The target was a hemerythrin-like domain-containing protein from Bacteria. Hemerythrin-like domains are typically helical bundles that bind iron. The binder was a minibinder of 63 residues.

The site posed a mixed chemical problem. Much of its surface was greasy and flexible, rich in methionine, which rewards nonpolar contact. Around this lay glutamines, a lysine and a histidine, which can be buried only at a cost unless something suitable faces them. A glycine-rich loop at one edge offered little side chain to grip. A binder had to cover the greasy part without stranding the polar part.

Both the structures and the outcomes below were computed by a structure prediction model; no experiment has tested them.

Target sequence: MSDPSQGLKEFFTLEHRQCDGKWAEVESAVGAGAADAVATSWSAFQSDLQKHLRMEEEVLFPAFEQATGMTEGGPTFVMRSEHEQMRGLLEQMGAAADGGEHEELIDLGDTLLMLIQQHNQKEEHMLYPMAEQALAADWTKIRERLAEY
Starting binder sequence: QEEKDYKLYNIAIKLFKKLSDDDEKSDKFIEKIDELVEKDGSPETIRKAMQAIFRFFLRQFRV

This is the structural model for those sequences.
């Protein structure tokens, strides 16, 4: 268990920063020409990002939707759609990484990073503050579920 | 129930205003949304108002 005073917004914002750091490691490995490091860092980044998306889709978004009554017309519907766009890019990047196509990996990664940055801004500035207020009474229980990932 | 819905709505409005400072277009949008909620404060109208706020805000990040 980390910091018990950590709120929902801080928890998920830190997740975003950790994923950002993992991608920077991929970029560094490609820039250094270190093929083994590219494979390792790509695997770690892809795993971390997919975990983050699942935490949101399986725990955060359903709790928010239930608490607010907002579904297809609300922000989580848009976030889920953007997650699927990310997964599409991740599949192409995985193929590039597997084939040793590191220039393609970085080019696709630049596209993914732009999508992530816009996506994260919406979450960090609107969705997470709203969810923190809407789910305040449930946060301790939600945090325990998130720790299982 | 209705009290919780209004509380969440007010939070959404405060967050939107904080992120959209001094924009005449945003101010007029919020005035229209507040007017609708005042006219019909049903849970359905409040939910639709919050959704409209989120959609308006989300468009600001599509630059």
């Amino acid at each position: 268990m980390s910091d018990p005073s950590q709120g929902l917004k801080e928890f998920f914002t830190l997740e975003h920063r950790q994923c950002d750091g993992k991608w920077a490691e991929v970029e560094s490995a490609v820039g250094a020409g270190a093929a083994d490091a590219v494979a390792t860092s790509w695997s770690a980044f892809q795993s971390d990002l997919q975990k983050h998306l699942r935490m949101e889709e399986e725990v955060l978004f359903p709790a928010f939707e239930q608490a607010t009554g907002m579904t297809e017309g609300g922000p989580t519907f848009v976030m889920r759609s953007e997650h699927e766009q990310m997964r599409g890019l991740l599949e192409q990047m995985g193929a590039a990484a597997d084939g040793g196509e590191h220039e393609e990996l970085i080019d696709l990664g630049d596209t993914l990073l732009m999508l992530i940055q816009q996506h994260n801004q919406k979450e960090e500035h609107m969705l997470y503050p709203m969810a923190e207020q809407a789910l305040a009474a449930d946060w301790t229980k939600i945090r325990e579920r998130l720790a299982e990932y | 129930q209705e009290e919780k819905d209004y509380k969440l709505y007010n939070i959404a409005i405060k967050l939107f205003k904080k992120l959209s400072d001094d924009d005449e277009k945003s101010d007029k949008f919020i005035e229209k949304i507040d007017e609708l909620v005042e006219k019909d404060g049903s849970p359905e109208t409040i939910r639709k108002a919050m959704q409209a706020i989120f959609r308006f805000f989300l468009r600001q990040f599509r630059v």

On the target, the nonpolar surface included Pro75, Val78, Met79, Met126, Pro129, Met130 and Ala134, with Met70 in the loop. The polar neighbors included Gln118, Gln121, Lys122, His125 and Gln133. The loop contained Gly69, Glu72, Gly73 and Gly74. The starting binder had no reliable predicted placement on this surface, so its contacts could not be assigned. It served as the first parent sequence.

## Candidate 1: position 15

The mutation was glutamic acid in place of Leu15, in the binder's first helix. It exchanged a nonpolar side chain for an acidic one. With the parent sequence not reliably placed, no contact could be credited to Leu15.

Computed binding was essentially unchanged, and the parent sequence was kept. Glu15 had no dependable contacts either, so the structures offered no explanation.

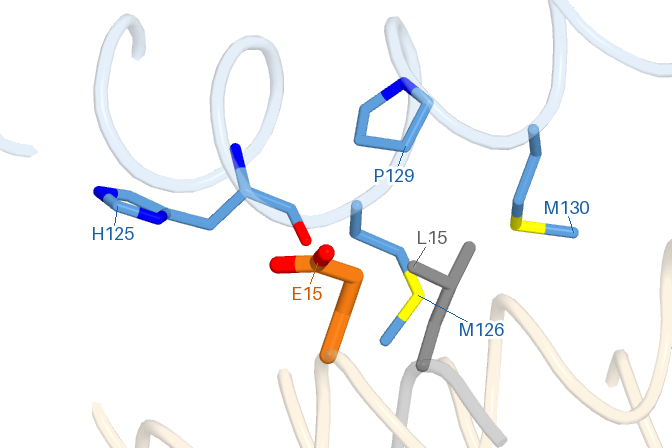
Glutamic acid in place of the binder's Leu15, near target residues His125, Met126, Pro129 and Met130, with the old side chain in gray, the new one in orange and the target in blue. The close-ups each come from a single predicted structure, whose polar contacts are dashed; the text follows the consensus of the predictions, so the two can differ.

## Candidate 2: positions 12 and 54

Two mutations were made together: glutamine in place of Ala12, in the first helix, and valine in place of Phe54, in the third. One added a polar side chain where a small one had been; the other removed an aromatic ring. Neither original residue had an assignable contact.

The candidate was predicted to bind worse, and the parent sequence stayed as it was. No trustworthy placement emerged, so the loss could be neither explained by contacts nor divided between the mutations.

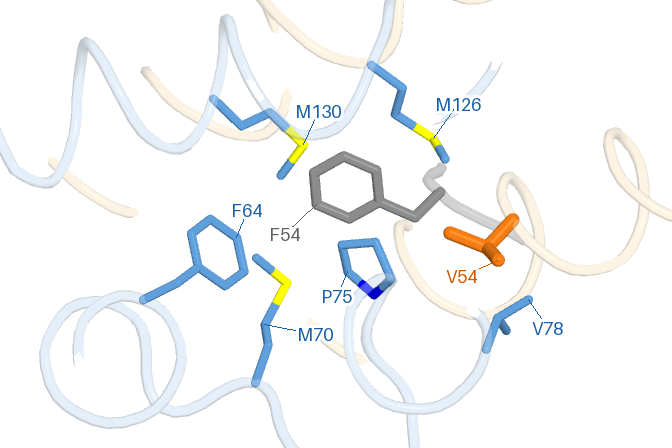
Valine in place of the binder's Phe54, near target residues Met70, Pro75, Val78, Met126 and Met130.

## Candidate 3: position 61

Leucine in place of Phe61 changed the loop near the binder's C-terminal end. It kept the position nonpolar but gave up the ring. The contacts of Phe61 were still unknown.

This candidate ranked about level with the parent sequence, which was retained. Leu61 did rest against the target's Lys122, but that contact brought no clear predicted benefit.

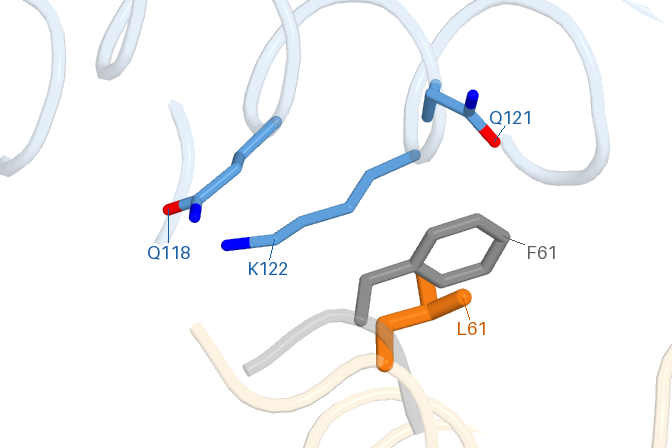
Leucine in place of the binder's Phe61, near target residues Gln118, Gln121 and Lys122.

## Candidate 4: positions 4 and 15

Here leucine in place of Lys4 was combined with glutamic acid in place of Leu15. Both positions lay in the first helix, and neither original residue had a contact that could be assigned.

The pair was a better predicted binder and became the parent sequence, carrying Leu4 and Glu15 forward. Leu4 now sat against the target's Gln133 and Ala134, and Glu15 lay against His125. Since Glu15 alone had changed little, the gain appeared to need Leu4, perhaps because a nonpolar side chain suited Ala134 better than a charged one.

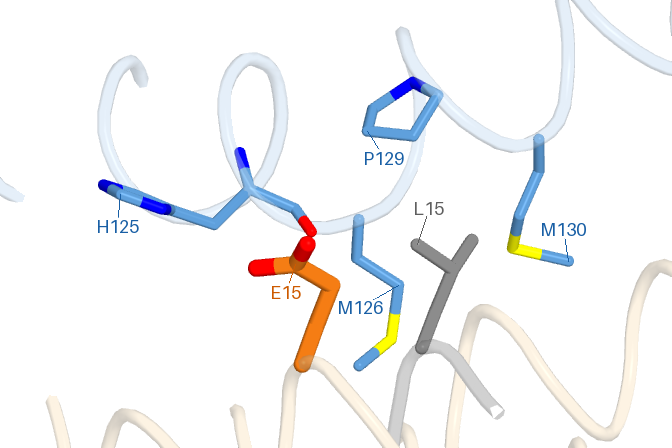
Glutamic acid in place of the binder's Leu15, near target residues His125, Met126, Pro129 and Met130.

## Candidate 5: position 8

The mutation was valine in place of Leu8, in the first helix. Leu8 had been in contact with the target's Thr68, Met130 and Gln133. Valine is also nonpolar, but smaller.

Computed binding went up by a large margin, and Val8 entered the parent sequence. Val8 touched Met130, Gln133 and Ala134, giving up Thr68. Elsewhere, the binder's Ala12 and Met50 gained contact with Met130, and its Gln51 with Met70. The smaller side chain may have allowed a closer overall fit.

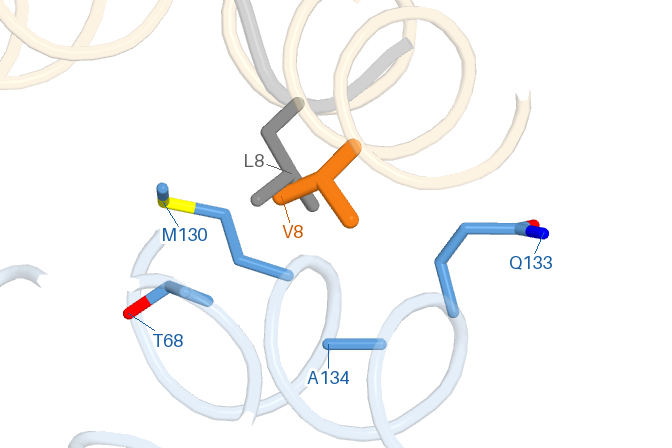
Valine in place of the binder's Leu8, near target residues Thr68, Met130, Gln133 and Ala134.

## Candidate 6: positions 8 and 47

Isoleucine in place of Val8 was joined by lysine in place of Arg47, in the third helix. Val8 lay against Met130, Gln133 and Ala134, while the Arg47 side chain hydrogen-bonded to the backbone of the target's Thr68.

The candidate was predicted to bind worse, so Val8 and Arg47 remained. Ile8 kept the same neighbors as Val8. Lys47 hydrogen-bonded to the backbone of Gly69 instead and also touched Gly69 and Met70. These contacts did not account for the decline, and the two mutations could not be separated.

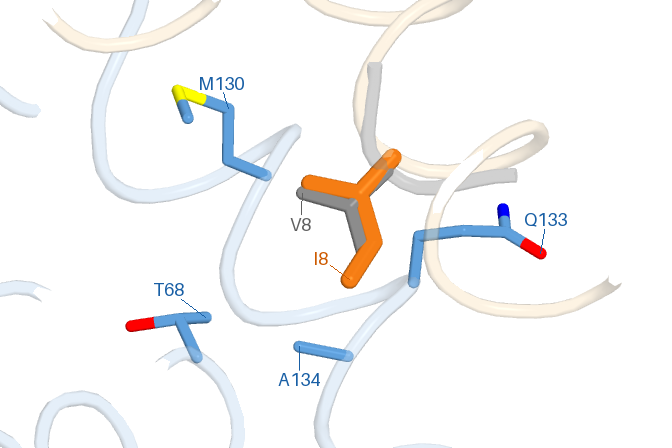
Isoleucine in place of the binder's Val8, near target residues Thr68, Met130, Gln133 and Ala134.

## Candidate 7: positions 4 and 57

This candidate paired phenylalanine in place of Leu4 with leucine in place of Phe57, in the third helix. Leu4 rested on the target's Ala134; Phe57 covered Lys122 and Met126.

Computed binding fell sharply, and the parent sequence was unchanged. The binder no longer had a dependable placement, so no new contacts could be read. Enlarging position 4 and removing the ring at position 57 may each have contributed, but the test could not tell them apart.

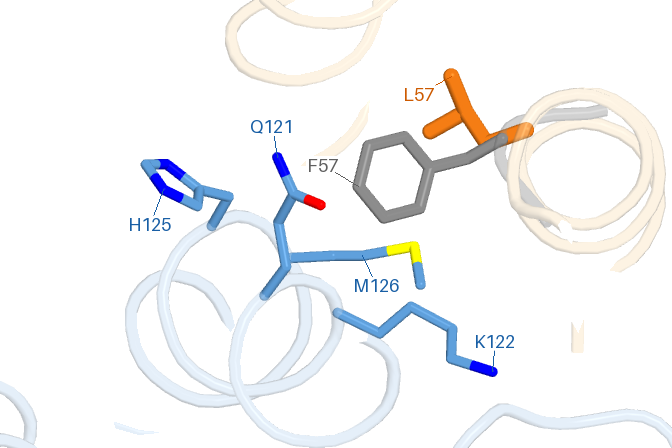
Leucine in place of the binder's Phe57, near target residues Gln121, Lys122, His125 and Met126.

## Candidate 8: position 54

A single mutation put alanine in place of Phe54, in the third helix. In the parent sequence, Phe54 lay across the target's Pro75, Val78 and Met126, all nonpolar.

The result was a much poorer predicted binder, and Phe54 was kept. The placement was no longer reliable, and Ala54 had no assignable contact. Alanine was probably too small to replace the nonpolar surface that the ring had supplied.

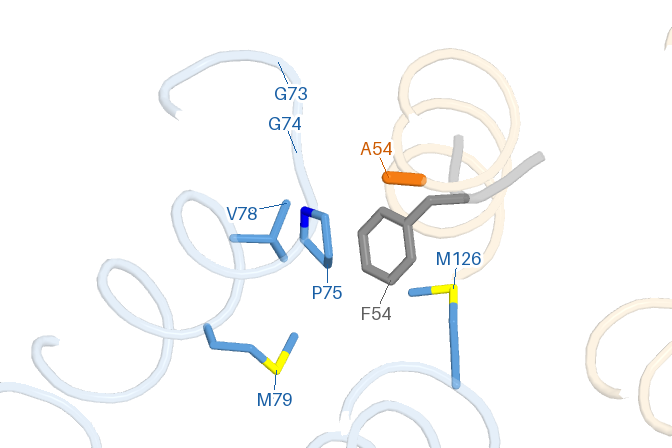
Alanine in place of the binder's Phe54, near target residues Gly73, Gly74, Pro75, Val78, Met79 and Met126.

## Candidate 9: position 57

Tyrosine in place of Phe57 kept the aromatic ring and added a hydroxyl group. Phe57 had been in contact with the target's Lys122 and Met126.

This candidate was predicted to bind better, and Tyr57 joined the parent sequence. Tyr57 met the same two target residues, while the binder's Leu19 gained contact with Met126. A ring with a polar group may have suited a spot shared by a charged lysine and a nonpolar methionine.

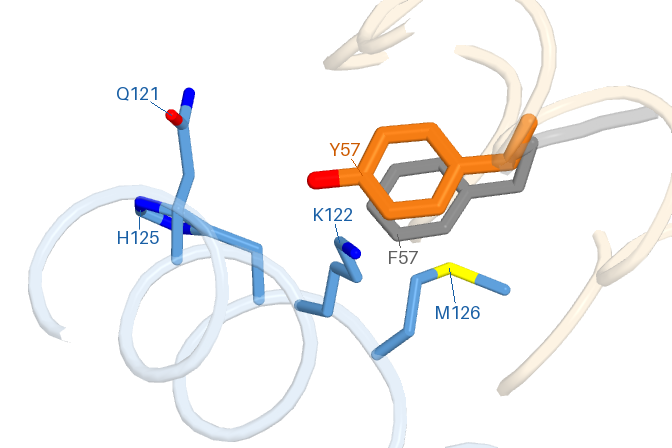
Tyrosine in place of the binder's Phe57, near target residues Gln121, Lys122, His125 and Met126.

## Candidate 10: position 55

Leucine in place of Arg55 removed a positive charge from the third helix. Arg55 had made only marginal contact with the target's Gly73.

Computed binding went down, and Arg55 was retained. Leu55 held no lasting contact with the target, and the binder's Phe54 lost its contact with Val78. One inference is that a nonpolar side chain gained nothing beside the loop, where the charged one had at least been compatible with water.

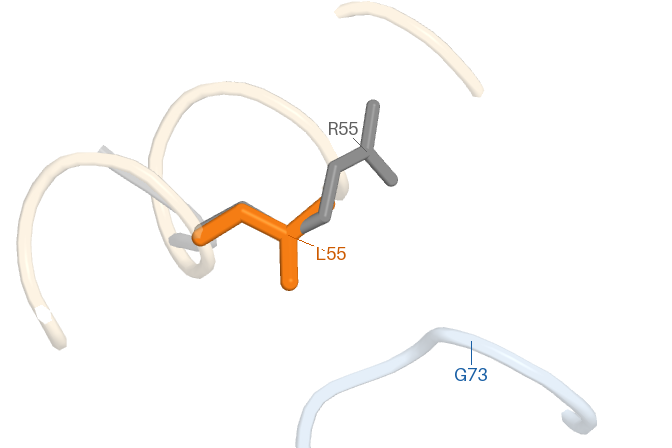
Leucine in place of the binder's Arg55, near target residue Gly73.

## Candidate 11: positions 4 and 47

Histidine in place of Leu4 was combined with methionine in place of Arg47. Leu4 touched Ala134, and Arg47 now lay along the target's Thr68, Gly69 and Met70.

The pair was predicted to bind far worse, and the parent sequence stood. His4 still touched Ala134 and hydrogen-bonded to its backbone. Met47 kept Gly69 and Met70 but lost Thr68, and the binder's Leu19 lost Met126. Placing a more polar side chain against Ala134 may have been costly, although the share of each mutation was unknown.

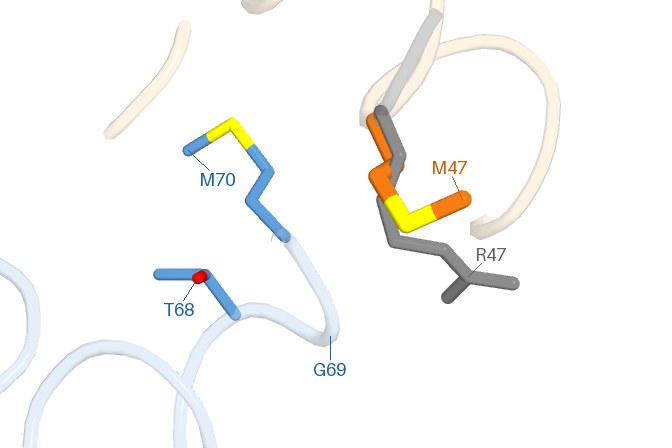
Methionine in place of the binder's Arg47, near target residues Thr68, Gly69 and Met70.

## Candidate 12: positions 57 and 61

Two aromatic residues were replaced at once: isoleucine in place of Tyr57 and leucine in place of Phe61. Tyr57 touched Lys122 and Met126, while Phe61 covered Gln118, Gln121 and Lys122.

Computed binding dropped steeply, leaving the parent sequence in place. Ile57 had no stable contact with the target, and Leu61 only grazed Lys122. The binder's Phe54 gained Gly74, but Leu19 lost Met126. Losing both rings beside Lys122 probably weakened the predicted interface, though the pair did not show which loss mattered more.

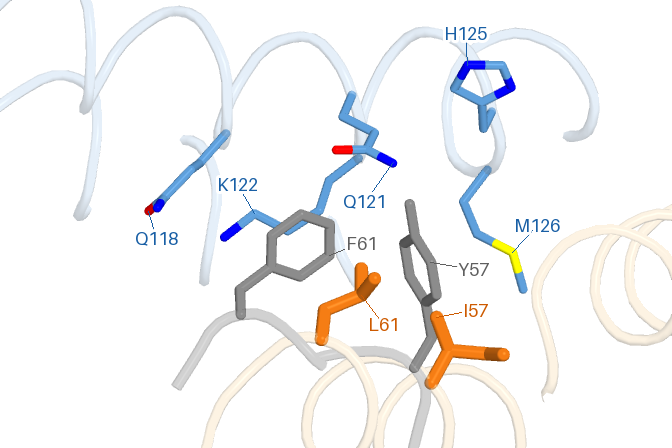
Isoleucine in place of the binder's Tyr57 and leucine in place of its Phe61, near target residues Gln118, Gln121, Lys122, His125 and Met126.

## Candidate 13: positions 47 and 57

Glutamine in place of Arg47 accompanied phenylalanine in place of Tyr57. Arg47 lay against Thr68, Gly69 and Met70; Tyr57 lay against Lys122 and Met126.

It was a poorer predicted binder, so Arg47 and Tyr57 stayed. Gln47 hydrogen-bonded to the backbone of Gly69 and touched Met70. Phe57 preserved the contacts of Tyr57, yet the binder's Leu19 lost Met126. Loss of the hydroxyl may have contributed, since candidate 9 had tested its addition alone; the part played by Gln47 remained open.

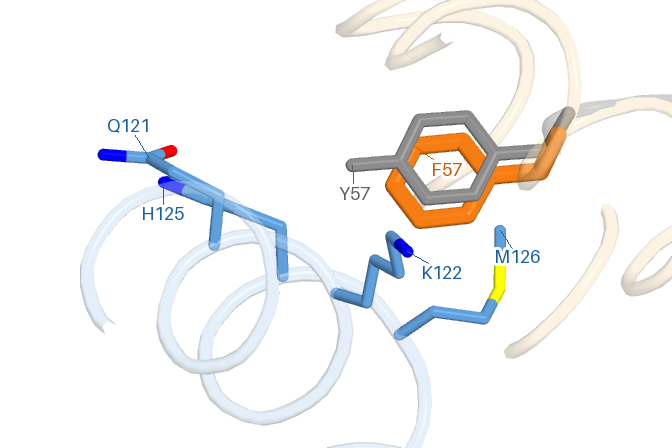
Phenylalanine in place of the binder's Tyr57, near target residues Gln121, Lys122, His125 and Met126.

## Candidate 14: positions 4 and 47

Serine in place of Leu4 was paired with asparagine in place of Arg47, making both side chains small and polar. Leu4 had touched Ala134, and Arg47 had covered Thr68, Gly69 and Met70.

The candidate was predicted to bind much worse, and neither mutation was adopted. Ser4 kept no steady contact. Asn47 hydrogen-bonded to the backbone of Thr68 but no longer covered the loop, and the binder's Leu19 lost Met126. The shorter side chains probably left too much surface uncovered, with the blame undivided.

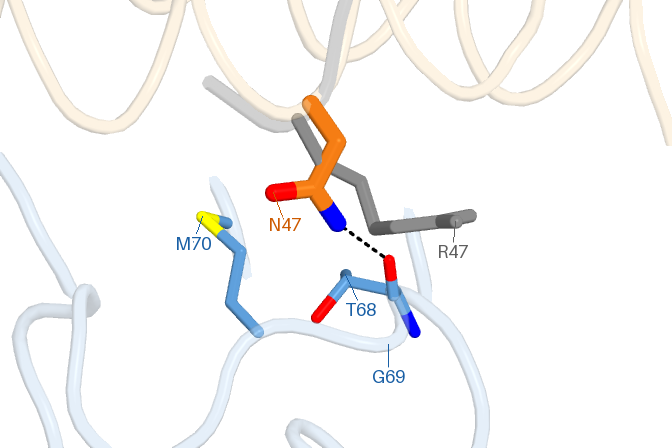
Asparagine in place of the binder's Arg47, near target residues Thr68, Gly69 and Met70.

## Candidate 15: positions 51 and 61

Tyrosine was introduced twice, in place of Gln51 in the third helix and in place of Phe61 in the loop near the C-terminal end. Gln51 touched Met70 and Gly73; Phe61 touched Gln118, Gln121 and Lys122.

Computed binding went down, and the parent sequence was kept. Tyr51 added contact with Gly74 and hydrogen bonds to the backbone of Thr71 and Glu72. Tyr61 hydrogen-bonded to Gln121 but lost Gln118. The binder's Leu19 and Phe54 both lost Met126, though Phe54 gained Gly74. The new polar contacts may not have repaid the lost nonpolar ones.

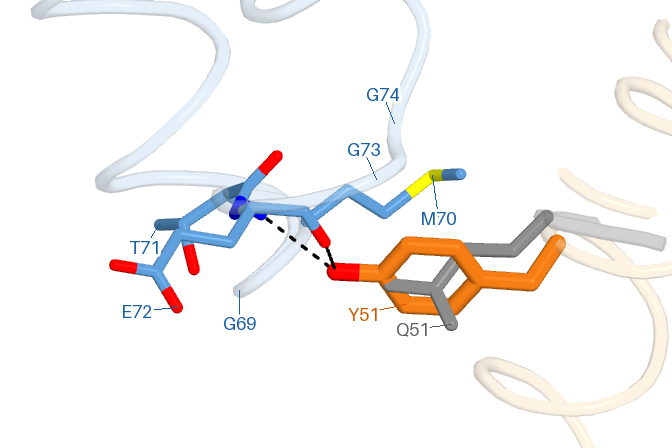
Tyrosine in place of the binder's Gln51, near target residues Gly69, Met70, Thr71, Glu72, Gly73 and Gly74.

## Candidate 16: positions 4 and 58

Glutamine in place of Leu4 was tested with phenylalanine in place of Leu58, in the third helix. Leu4 touched Ala134, and Leu58 touched Val78 and Lys122.

The pair was predicted to bind worse, so both leucines remained. Gln4 hydrogen-bonded to Gln133 and to the backbone of Gln133 and Ala134. Phe58 reached Pro75 and Met79 as well as the old neighbors. Around them, the binder's Glu15 gained Met126, and Phe54 gained Met70 and Met130 but lost Val78; Leu19 lost Met126. The larger ring may have disturbed neighboring contacts, but Gln4 could have been responsible instead.

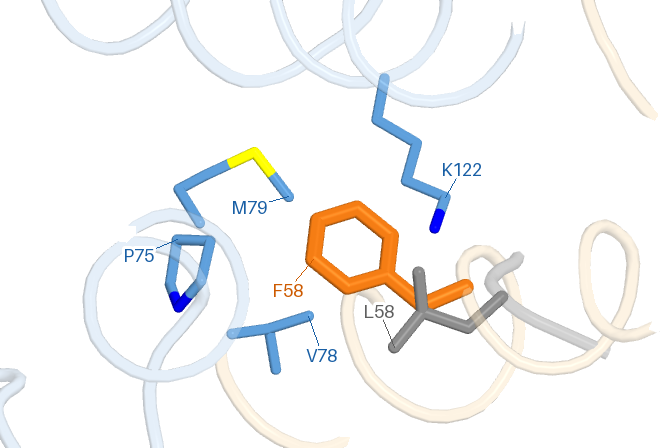
Phenylalanine in place of the binder's Leu58, near target residues Pro75, Val78, Met79 and Lys122.

## Candidate 17: positions 1 and 58

Lysine in place of Gln1, in the loop at the binder's start, came with methionine in place of Leu58. The Gln1 side chain hydrogen-bonded to the backbone of the target's Ala67, and Leu58 lay against Val78 and Lys122.

This was a poorer predicted binder, and the parent sequence was unchanged. Lys1 and Met58 reproduced the contacts of the residues they replaced. The binder's Phe16 gained Met126 while Leu19 lost it. Nothing in these contacts clearly explained the decline.

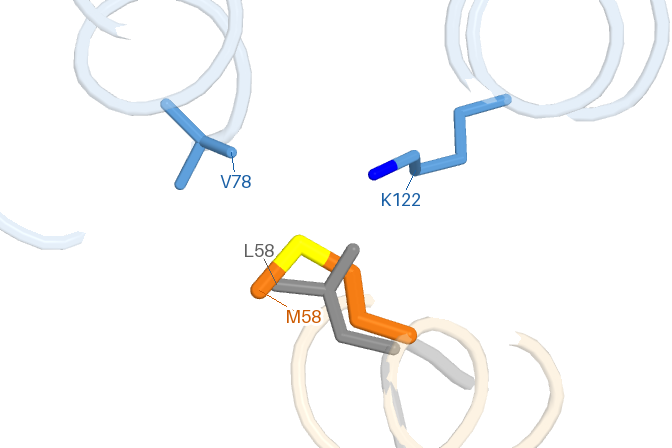
Methionine in place of the binder's Leu58, near target residues Val78 and Lys122.

## Candidate 18: positions 5 and 51

Leucine in place of Asp5, in the first helix, was combined with isoleucine in place of Gln51, in the third. Asp5 had only brushed Ala67, while Gln51 touched Met70 and Gly73.

Computed binding rose by a large margin, and Leu5 and Ile51 were both taken into the parent sequence. Leu5 settled against Thr68, and Ile51 touched Met70 and Gly74. The binder's Arg47 gained a hydrogen bond to the backbone of Thr68. Replacing a charged and a polar side chain with nonpolar ones probably suited this part of the surface, but the two contributions were not separated.

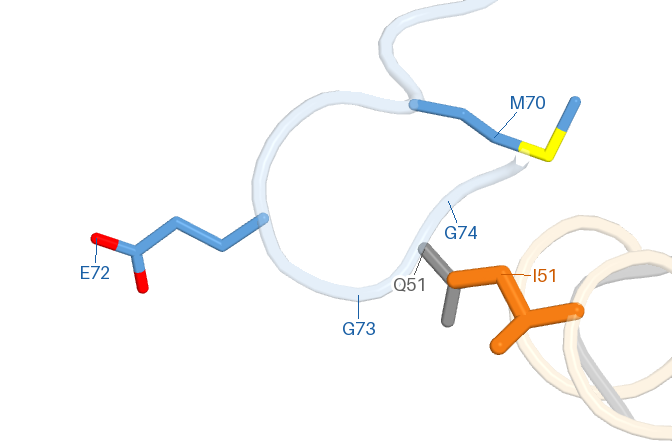
Isoleucine in place of the binder's Gln51, near target residues Met70, Glu72, Gly73 and Gly74.

## The final design

Candidate 18 was the best predicted binder overall, far ahead of the starting sequence and placed with confidence on the target. It carried Leu4, Leu5, Val8, Glu15, Ile51 and Tyr57.

Final binder sequence: QEELLYKVYNIAIKEFKKLSDDDEKSDKFIEKIDELVEKDGSPETIRKAMIAIFRFYLRQFRV

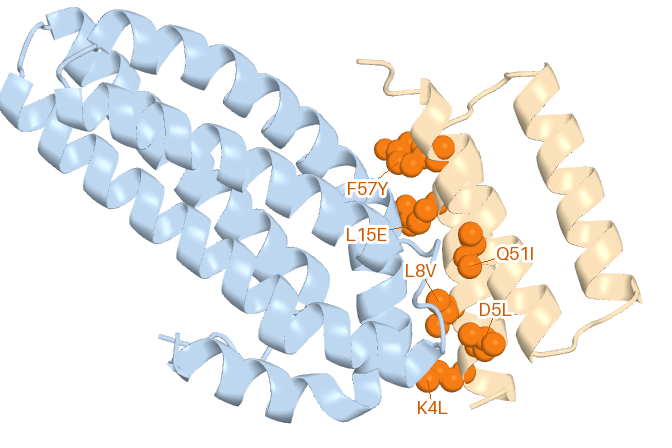
The whole final complex, with the target in pale blue, the binder in pale orange and the side chains that differ from the start as orange spheres.

## What this target wants from a binder

The predictions favored a nonpolar core built from the binder's first and third helices. Phe54 was its clearest anchor, lying against Pro75, Val78, Met79 and Met126 of the target. Alanine there, tested alone, was severely penalized. Val8 served the surface around Met130 and Ala134: it clearly surpassed leucine, while isoleucine appeared only in a weaker pair.

At position 4, leucine was favored beside Ala134. Phenylalanine, histidine, serine and glutamine all came in poorer candidates, but always with a second mutation. Leu5 and Ile51 extended the nonpolar surface toward Thr68 and Met70, and their benefit was established only for the pair.

Near Lys122, the predictions favored aromatic side chains with some polarity where it fit. Tyr57 improved on phenylalanine in a direct test, and leucine and isoleucine there appeared only in much weaker pairs. Phe61 was the better-supported choice at its position, though less firmly: leucine alone made little difference early on, and both leucine and tyrosine later appeared in poorer pairs. Leu58 was likewise kept over phenylalanine and methionine, neither tested alone.

Beside the glycine-rich loop, long, positively charged side chains were favored. Arg55 surpassed leucine in a direct test. Arg47 outlasted lysine, methionine, glutamine and asparagine, but each of those came with another change.

The main things to avoid were shrinking Phe54, removing the ring at position 57 and placing polar groups against Ala134. A new hydrogen bond was no guarantee of a better prediction, since several weaker candidates had gained one.